Editing a minibinder against a Legionella pentapeptide repeat protein

The target was a pentapeptide repeat-containing protein from Legionella israelensis, or possibly one domain of it: MLNWCVAICLTTSKATGINWTTLNWPHIRLSSPFQFYNSIISHSSFYGLELQELIIEACIAHDVDFREADLRRANFKQTDFEKSQFVHTNLYGADFTEAHSYSIDPTQNDIKKAKFSLPDAIHLLDGFEIQIIG

The starting binder was a 63-residue miniprotein: DQLDLYMKAFEKAYEKMLRQGSKTATAVVPDDENDQDIFATVTRRGGMLLLTARTEPRRRRRR

The two are predicted to dock like this:
Amino acid sequence: MLNWCVAICLTTSKATGINWTTLNWPHIRLSSPFQFYNSIISHSSFYGLELQELIIEACIAHDVDFREADLRRANFKQTDFEKSQFVHTNLYGADFTEAHSYSIDPTQNDIKKAKFSLPDAIHLLDGFEIQIIG
Amino acid sequence: DQLDLYMKAFEKAYEKMLRQGSKTATAVVPDDENDQDIFATVTRRGGMLLLTARTEPRRRRRR
């Protein structure tokens, strides 16, 4: 696998507690998205990684560390992000269509051009400690 | 470390692909801590490798 352009895709996988920041990058160049479909990736870390166009679709991503990551134009469709951390995360153009339980402070993350679905988009207000009555 | 298991599985699949002279191969690595097996497939497309994996629970208890 040395000196290849590499794409990684996990489907229907239980891949929990993985610290992706420890992946040895010197001999692998990721030229297209890291992909997760229909998988459980809870308790994992993508801290500080540059993963533009990352795909995490239809996944359970509970308690995942996305702090300091570059996730521009990521596909996060239909994924459950309960307790996942987005702090100083570049989410420009990211797609959260039908995603759930995310807590993303718009003042601490770049969410310009990102897509969100109702009703879950109300979670963008979590950091303001307000009550939403409906 | 589950990441090491995934990488080991991909390496096994890659070596199998080379031995068989094929463009794709699958290897299986046990993941005992999670009671599952990792099925890793390596596919060559020109100058690029696609590393695809899935997991399967090892077995079902009888009812």
């Amino acid at each position: 696998m040395l000196n290849w352009c590499v794409a990684i895709c996990l489907t229907t996988s239980k891949a929990t507690g993985i610290n992706w920041t420890t992946l040895n990058w010197p001999h692998i160049r990721l030229s297209s998205p890291f992909q997760f479909y229909n998988s459980i990736i809870s308790h994992s870390s993508f801290y500080g990684l540059e993963l533009q166009e990352l795909i995490i679709e239809a996944c359970i991503a509970h308690d995942v560390d996305f702090r300091e990551a570059d996730l521009r134009r990521a596909n996060f469709k239909q994924t459950d992000f309960e307790k996942s951390q987005f702090v100083h995360t570049n989410l420009y153009g990211a797609d959260f269509t039908e995603a759930h339980s995310y807590s993303i402070d718009p003042t601490q993350n770049d969410i310009k051009k990102a897509k969100f679905s109702l009703p879950d988009a109300i979670h963008l207000l979590d950091g303001f400690e307000i009550q939403i009555i409906g | 470390d589950q990441l090491d298991l995934y990488m080991k599985a991909f390496e096994k699949a890659y070596e199998k692909m080379l031995r068989q002279g094929s463009k794709t191969a699958t290897a299986v690595v046990p993941d005992d801590e999670n009671d599952q097996d990792i099925f890793a497939t390596v596919t060559r497309r020109g100058g690029m490798l696609l590393l695809t994996a899935r997991t399967e629970p090892r077995r079902r208890r009888r009812r």

The site lay near the start of the target chain. The binder's third strand ran alongside target residues Cys5 to Thr12, joined to them by backbone hydrogen bonds. Its first helix covered a hydrophobic patch made of the target's Leu10, Ala15, Ile18, Trp20 and Leu23.

All structures and changes in binding here were computed, and none was checked by experiment. Each variant was compared with its parent, the best design up to that point.

We begin with E11P+M48A+L51N+T55I. Binder Leu51 rested on target Val6 and Ile8, Thr55 hydrogen-bonded along target Thr12 to Lys14, and the other two contributed little contact. The predicted effect was strongly negative, and no reliable complex emerged. A proline in the helix and a polar group on a hydrophobic surface were both plausible causes.

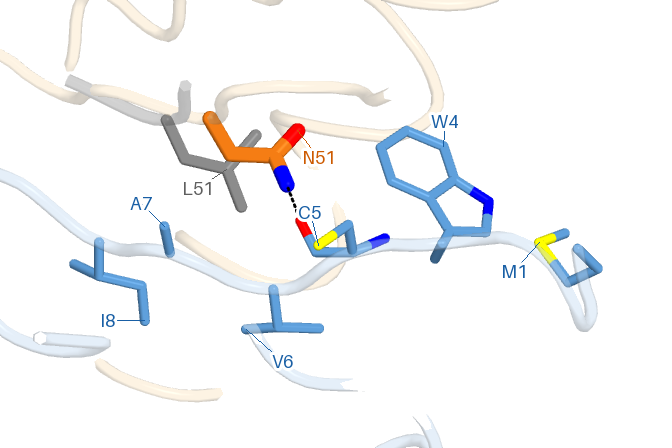
L51N near target Val6 and Ile8, with the old side chain gray, the new one orange and target residues blue. Each close-up shows one of several predicted models, with close polar atoms joined by dashes; a bond that most other predictions lack is treated as absent in the text.

In L3Y+Q36R+L49H+R54A, the binder's Leu3 had touched target Ile18, Trp20 and Leu23, and its Leu49 target Trp4. Gln36 had bonded to the target backbone, which Arg54 lay near. The calculation heavily disfavored this variant and could not place it with confidence. Perhaps the leucine sites tolerated polar rings poorly.

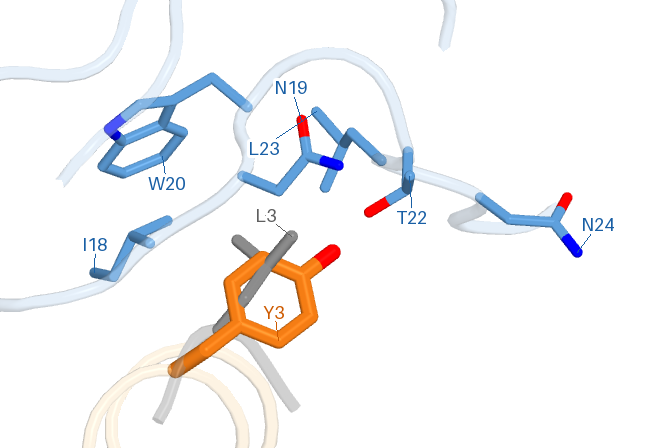
L3Y beside target Ile18, Trp20 and Leu23.

Y6F+E11Q+L49M+A53E changed Tyr6 on the hydrophobic patch, the noncontacting Glu11, Leu49 on target Trp4, and Ala53 against target Leu10. It was predicted to bind far worse, with no dependable pose. A charge at the closely paired position 53 was one suspect.

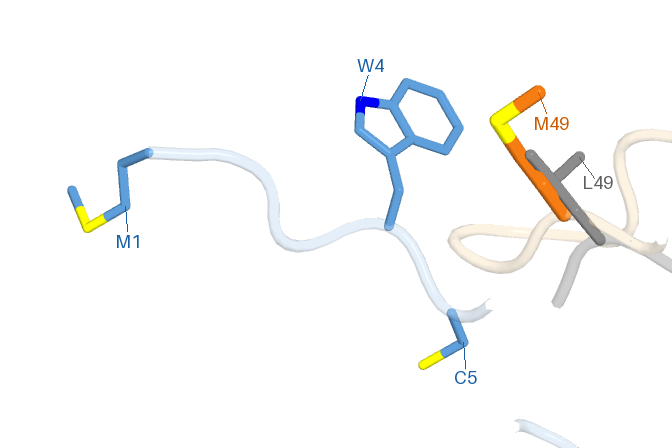
L49M beside target Met1, Trp4 and Cys5.

L49I+L50A+A53K+R54Y fell entirely within the third strand, where the first three residues met target Trp4, Ala7 and Leu10, respectively. The edits were predicted to impair binding severely, leaving the placement uncertain. Again, a long charged side chain may not have fitted where alanine sat.

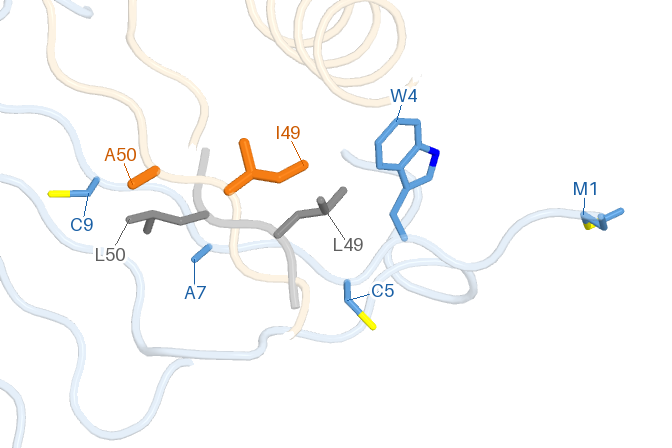
L49I+L50A with target Trp4, Ala7 and Cys9.

Next came E11I+N34E+L49I+R54Y. Of these binder residues only Leu49 had firm contacts, while Asn34, in a loop, grazed target Lys14 and Thr16. The predicted effect was negative. Yet Glu34 gained a salt bridge to that lysine and a hydrogen bond to that threonine, and Ile49 kept the leucine's contacts, so the contacts did not explain the loss.

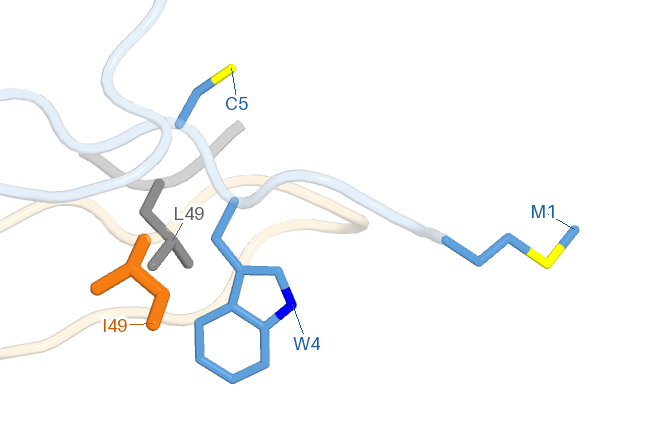
L49I against target Trp4 and Cys5.

M7G+F10Y+L49H+L50F replaced Met7, which lay on target Leu23, the noncontacting Phe10, and the leucines on target Trp4 and Ala7. This variant was predicted to bind worse. Tyr10 reached target Ile28, but Gly7 lost the methionine's packing, and His49 lost the backbone bonds to target Cys5 and Ala7. Frayed strand pairing may have outweighed the gains.

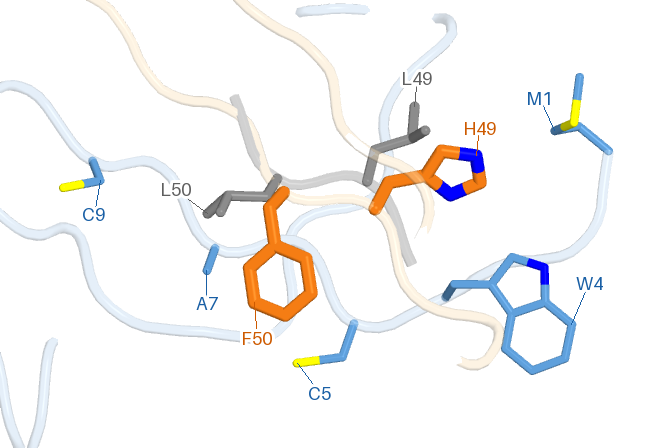
L49H+L50F with target Trp4, Cys5 and Ala7.

Y6R+G46S+L50D+L51A altered Tyr6 on the patch, a loop glycine near target Trp4, and the leucines covering target Val6 to Ile8. The calculation strongly disfavored it and found no convincing complex, probably because so much hydrophobic surface disappeared at once.

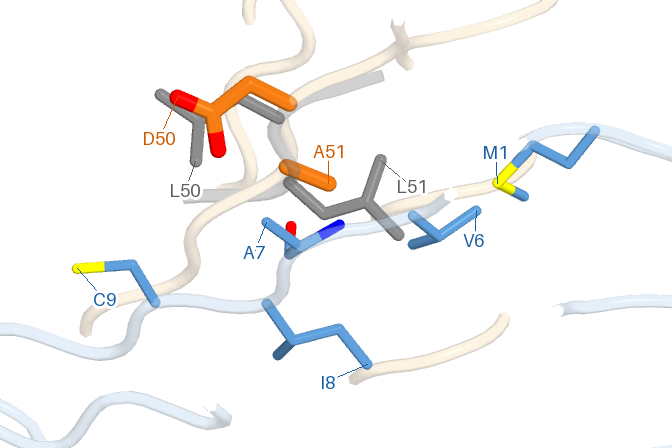
L51A+L50D, laid onto the parent's pose, beside target Val6, Ala7 and Ile8.

In L5A+Y6F+F39V, only Tyr6 had steady partners, the target's Leu10, Ala15 and Ile18. The predicted effect was strongly positive, and this variant became the parent. Phe6 kept those partners, and binder Phe10 now reached target Ile8. Dropping the hydroxyl may have suited the nonpolar patch, although the other edits could have helped through the binder's fold.

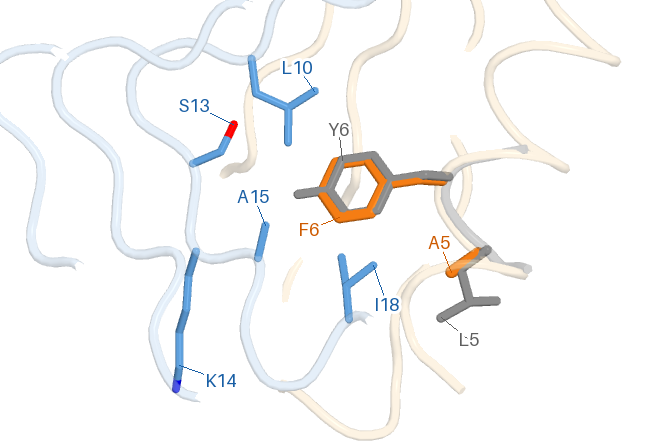
Y6F+L5A with target Leu10, Ala15 and Ile18.

Q2R+L3E+M7S changed the front of the helix, where Gln2 bonded to the backbone of target Lys14 and Thr16, and Leu3 and Met7 shared target Leu23. Binding was predicted to be far worse. Arg2 and Glu3 had no stable contacts, and Ser7 met target Trp25 instead. The helix seemed to have shifted after losing its anchors.

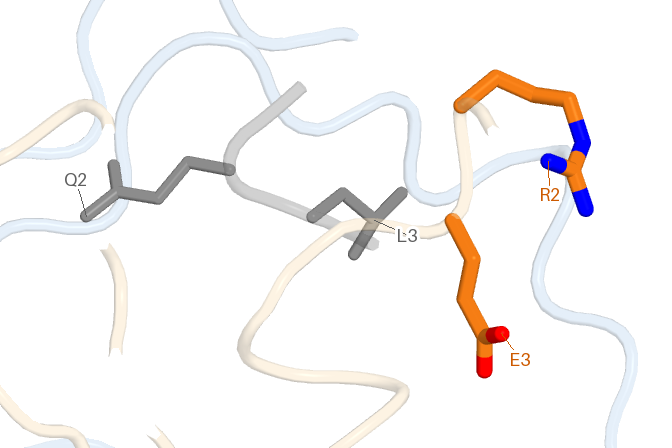
Q2R+L3E, with the parent laid onto the new pose and no target residue near enough to draw.

L3I+F10Y+L51F+A53P involved Leu3 on the patch, Phe10 and Leu51 on target Ile8, and Ala53, paired with target Cys9 and Thr11. It was predicted to impair binding greatly, and no trustworthy pose remained. Proline lacks the amide hydrogen used in strand pairing, which offered one likely reason.

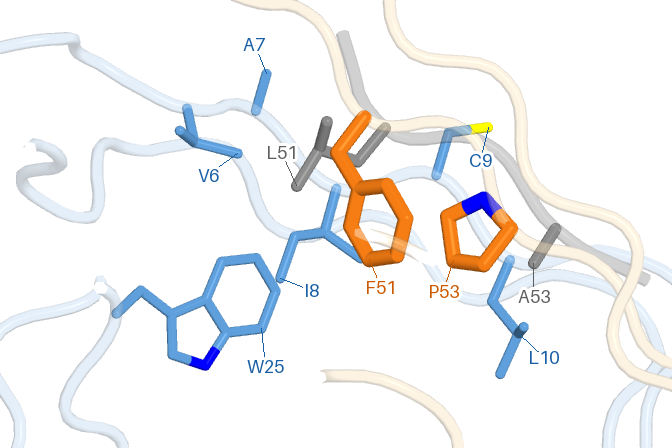
L51F+A53P along target Val6 to Leu10.

G46W+L51V+A53M+T55V replaced the glycine near target Trp4 and three residues paired with the target backbone. The predicted effect was sharply negative, with the binder's position unresolved. Methionine may have crowded position 53, and valine lacked the hydroxyl with which Thr55 had reached the backbone of target Lys14.

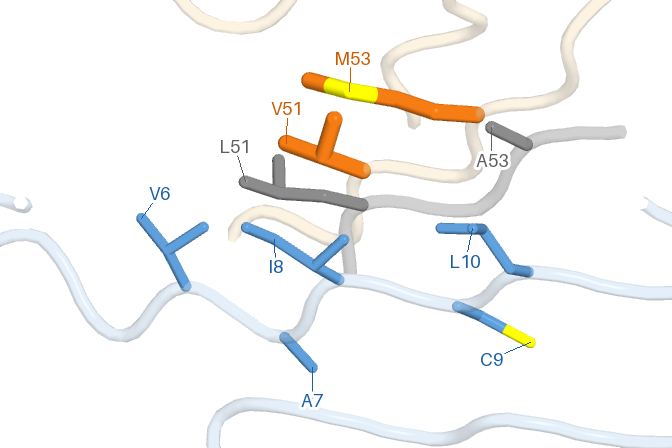
L51V+A53M beside target Val6, Ile8 and Leu10.

With Q2L+F6L+L49F, the old Gln2 and Phe6 had shared target Ala15 and Ile18, and Leu49 had lain on target Trp4. The calculation disfavored the variant by a wide margin. Phe49 kept the leucine's contacts, but Leu2 lost the glutamine's hydrogen bonds, Leu6 hardly reached the patch, and binder Tyr14 lost its hydrogen bond to target Trp4. Hydrophobicity alone was apparently not enough.

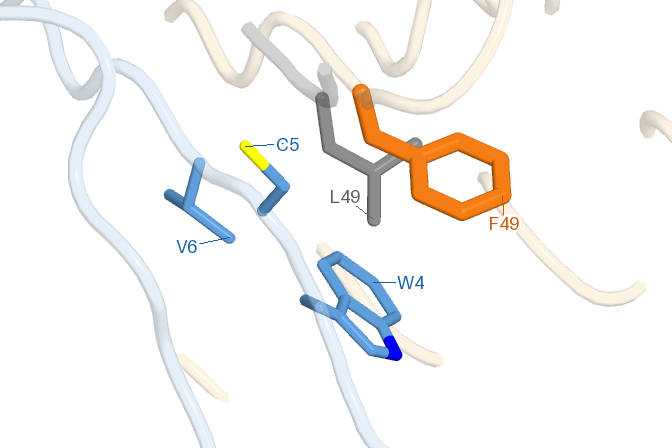
L49F beside target Trp4, Cys5 and Val6.

A5L+F6Y+Q20N restored two starting residues and changed another helix position. Only Phe6, on the patch, had been in steady contact. The variant was predicted to bind worse, although Tyr6 touched the same partners. That fitted a preference for Phe6, Ala5 or both, without separating them.

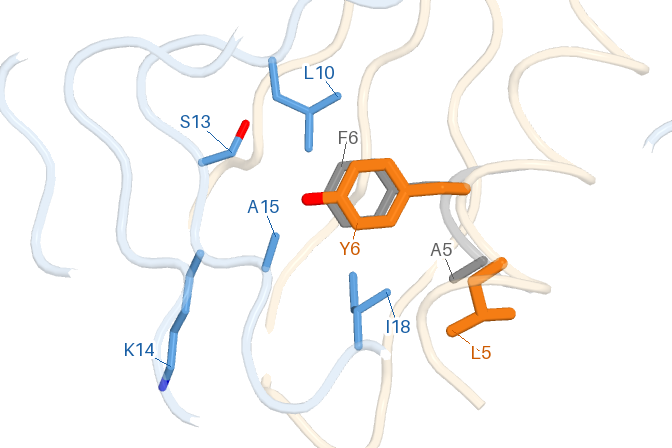
F6Y+A5L with target Leu10, Ala15 and Ile18.

In N34H+R44A+M48Y+R63Q, Arg44 had leaned on target Trp4, Met48 had brushed target Trp4 and Cys5, and the others had no steady partner. The calculation favored this variant, which became the parent. Tyr48 lay against target Cys5, Ala7 and Ser31, and His34 hydrogen-bonded to target Thr16. The broad ring and the new bond may together have outweighed losing the arginine's contact and a backbone bond from binder Gly47.

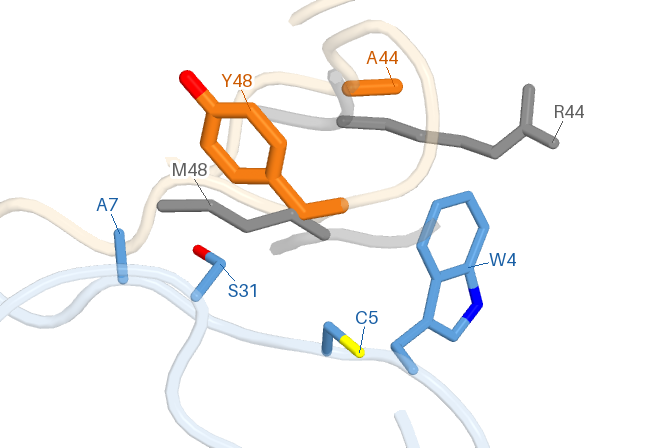
M48Y+R44A with target Trp4, Cys5, Ala7 and Ser31.

L3N+F10W+L50Q+L51R exchanged three leucines that touched the patch or the target strand, along with Phe10, now just skimming target Leu10. It was predicted to bind much worse, and gave no credible complex. Polar side chains were probably a poor match for these nonpolar surfaces.

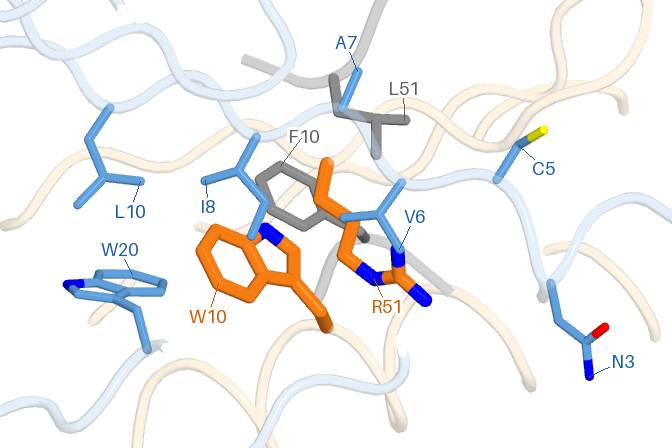
L51R+F10W near target Val6, Ile8 and Leu10.

F6Y+E11R+H34F+Y48M changed Phe6 on the patch, Glu11 near target Met1, His34 at target Thr16, and Tyr48 on the target strand. The predicted effect was large and negative. Tyr6 gained a bond to the backbone of target Lys14, but Phe34 lost the histidine's hydrogen bond and Met48 held only target Cys5. Undoing several earlier edits together probably accounted for the decline.

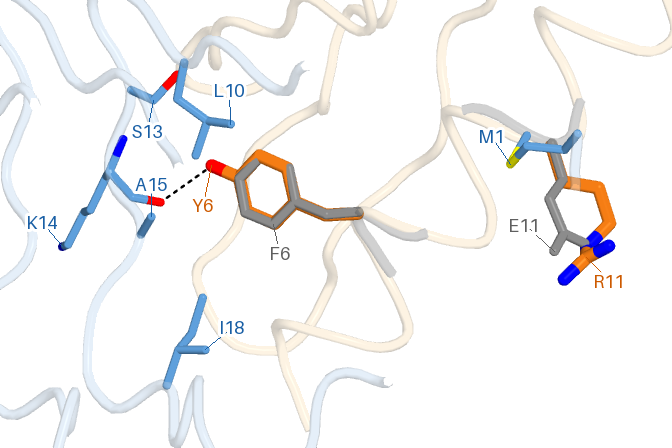
F6Y+E11R with target Met1, Leu10, Lys14 and Ile18.

In Q2M+L3T+Y14K+G47D, Gln2 and Leu3 had gripped the patch, Tyr14 had touched target Met1 and bonded to target Trp4, and Gly47 had made only glancing contact. The edits were predicted to impair binding substantially. Met2 still packed, and Thr3 bonded to the backbone of target Asn19, but Lys14 held nothing steadily. The new contacts apparently could not replace those of leucine and tyrosine.

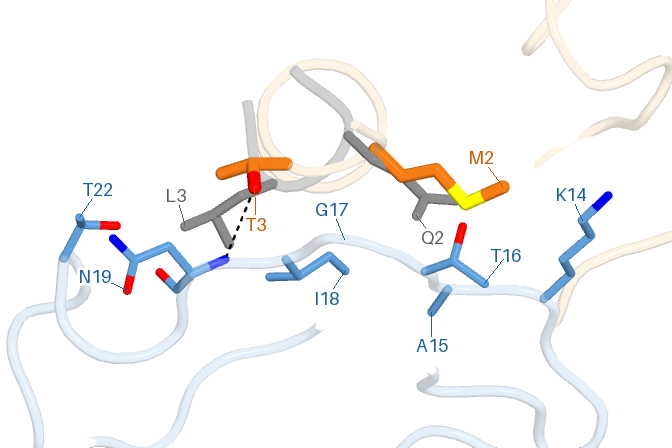
Q2M+L3T beside target Thr16, Ile18 and Asn19.

The best design therefore carried L5A+Y6F+F39V and N34H+R44A+M48Y+R63Q. It had a confidently modelled interface and was predicted to bind far better than the start: DQLDAFMKAFEKAYEKMLRQGSKTATAVVPDDEHDQDIVATVTARGGYLLLTARTEPRRRRRQ

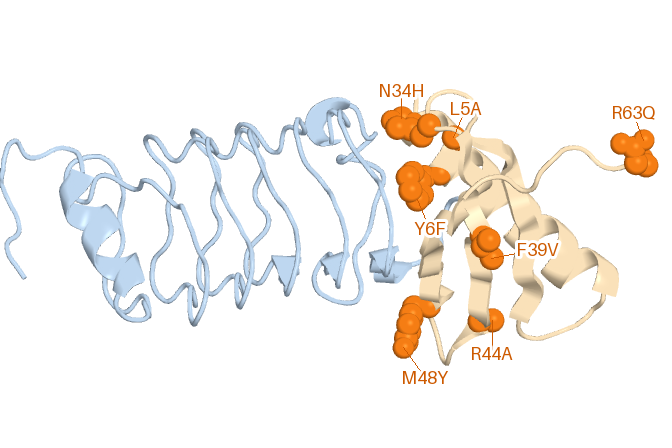
The final complex, with the target pale blue, the binder pale orange and side chains that differ from the start as orange spheres.

So what did this target want? The predictions favored a binder strand paired with the target backbone through positions 49, 51, 53 and 55. Leucines at 49 to 51 covered target Trp4 and Val6 to Ile8, with a small alanine at 53 and a hydrogen-bonding threonine at 55. On the helix they favored hydrophobic Leu3, Phe6 and Met7 over the patch, with hydrogen bonds from binder Gln2, Tyr14 and, in the second strand, Gln36. An aromatic residue at 48 and a histidine at 34 accompanied a further predicted gain.

The predictions disfavored variants that put polar or charged residues in place of the interface leucines, replaced Ala53 with a larger residue or proline, or removed the ring at position 6. Because edits always came in groups, each of these single-position preferences remained an inference.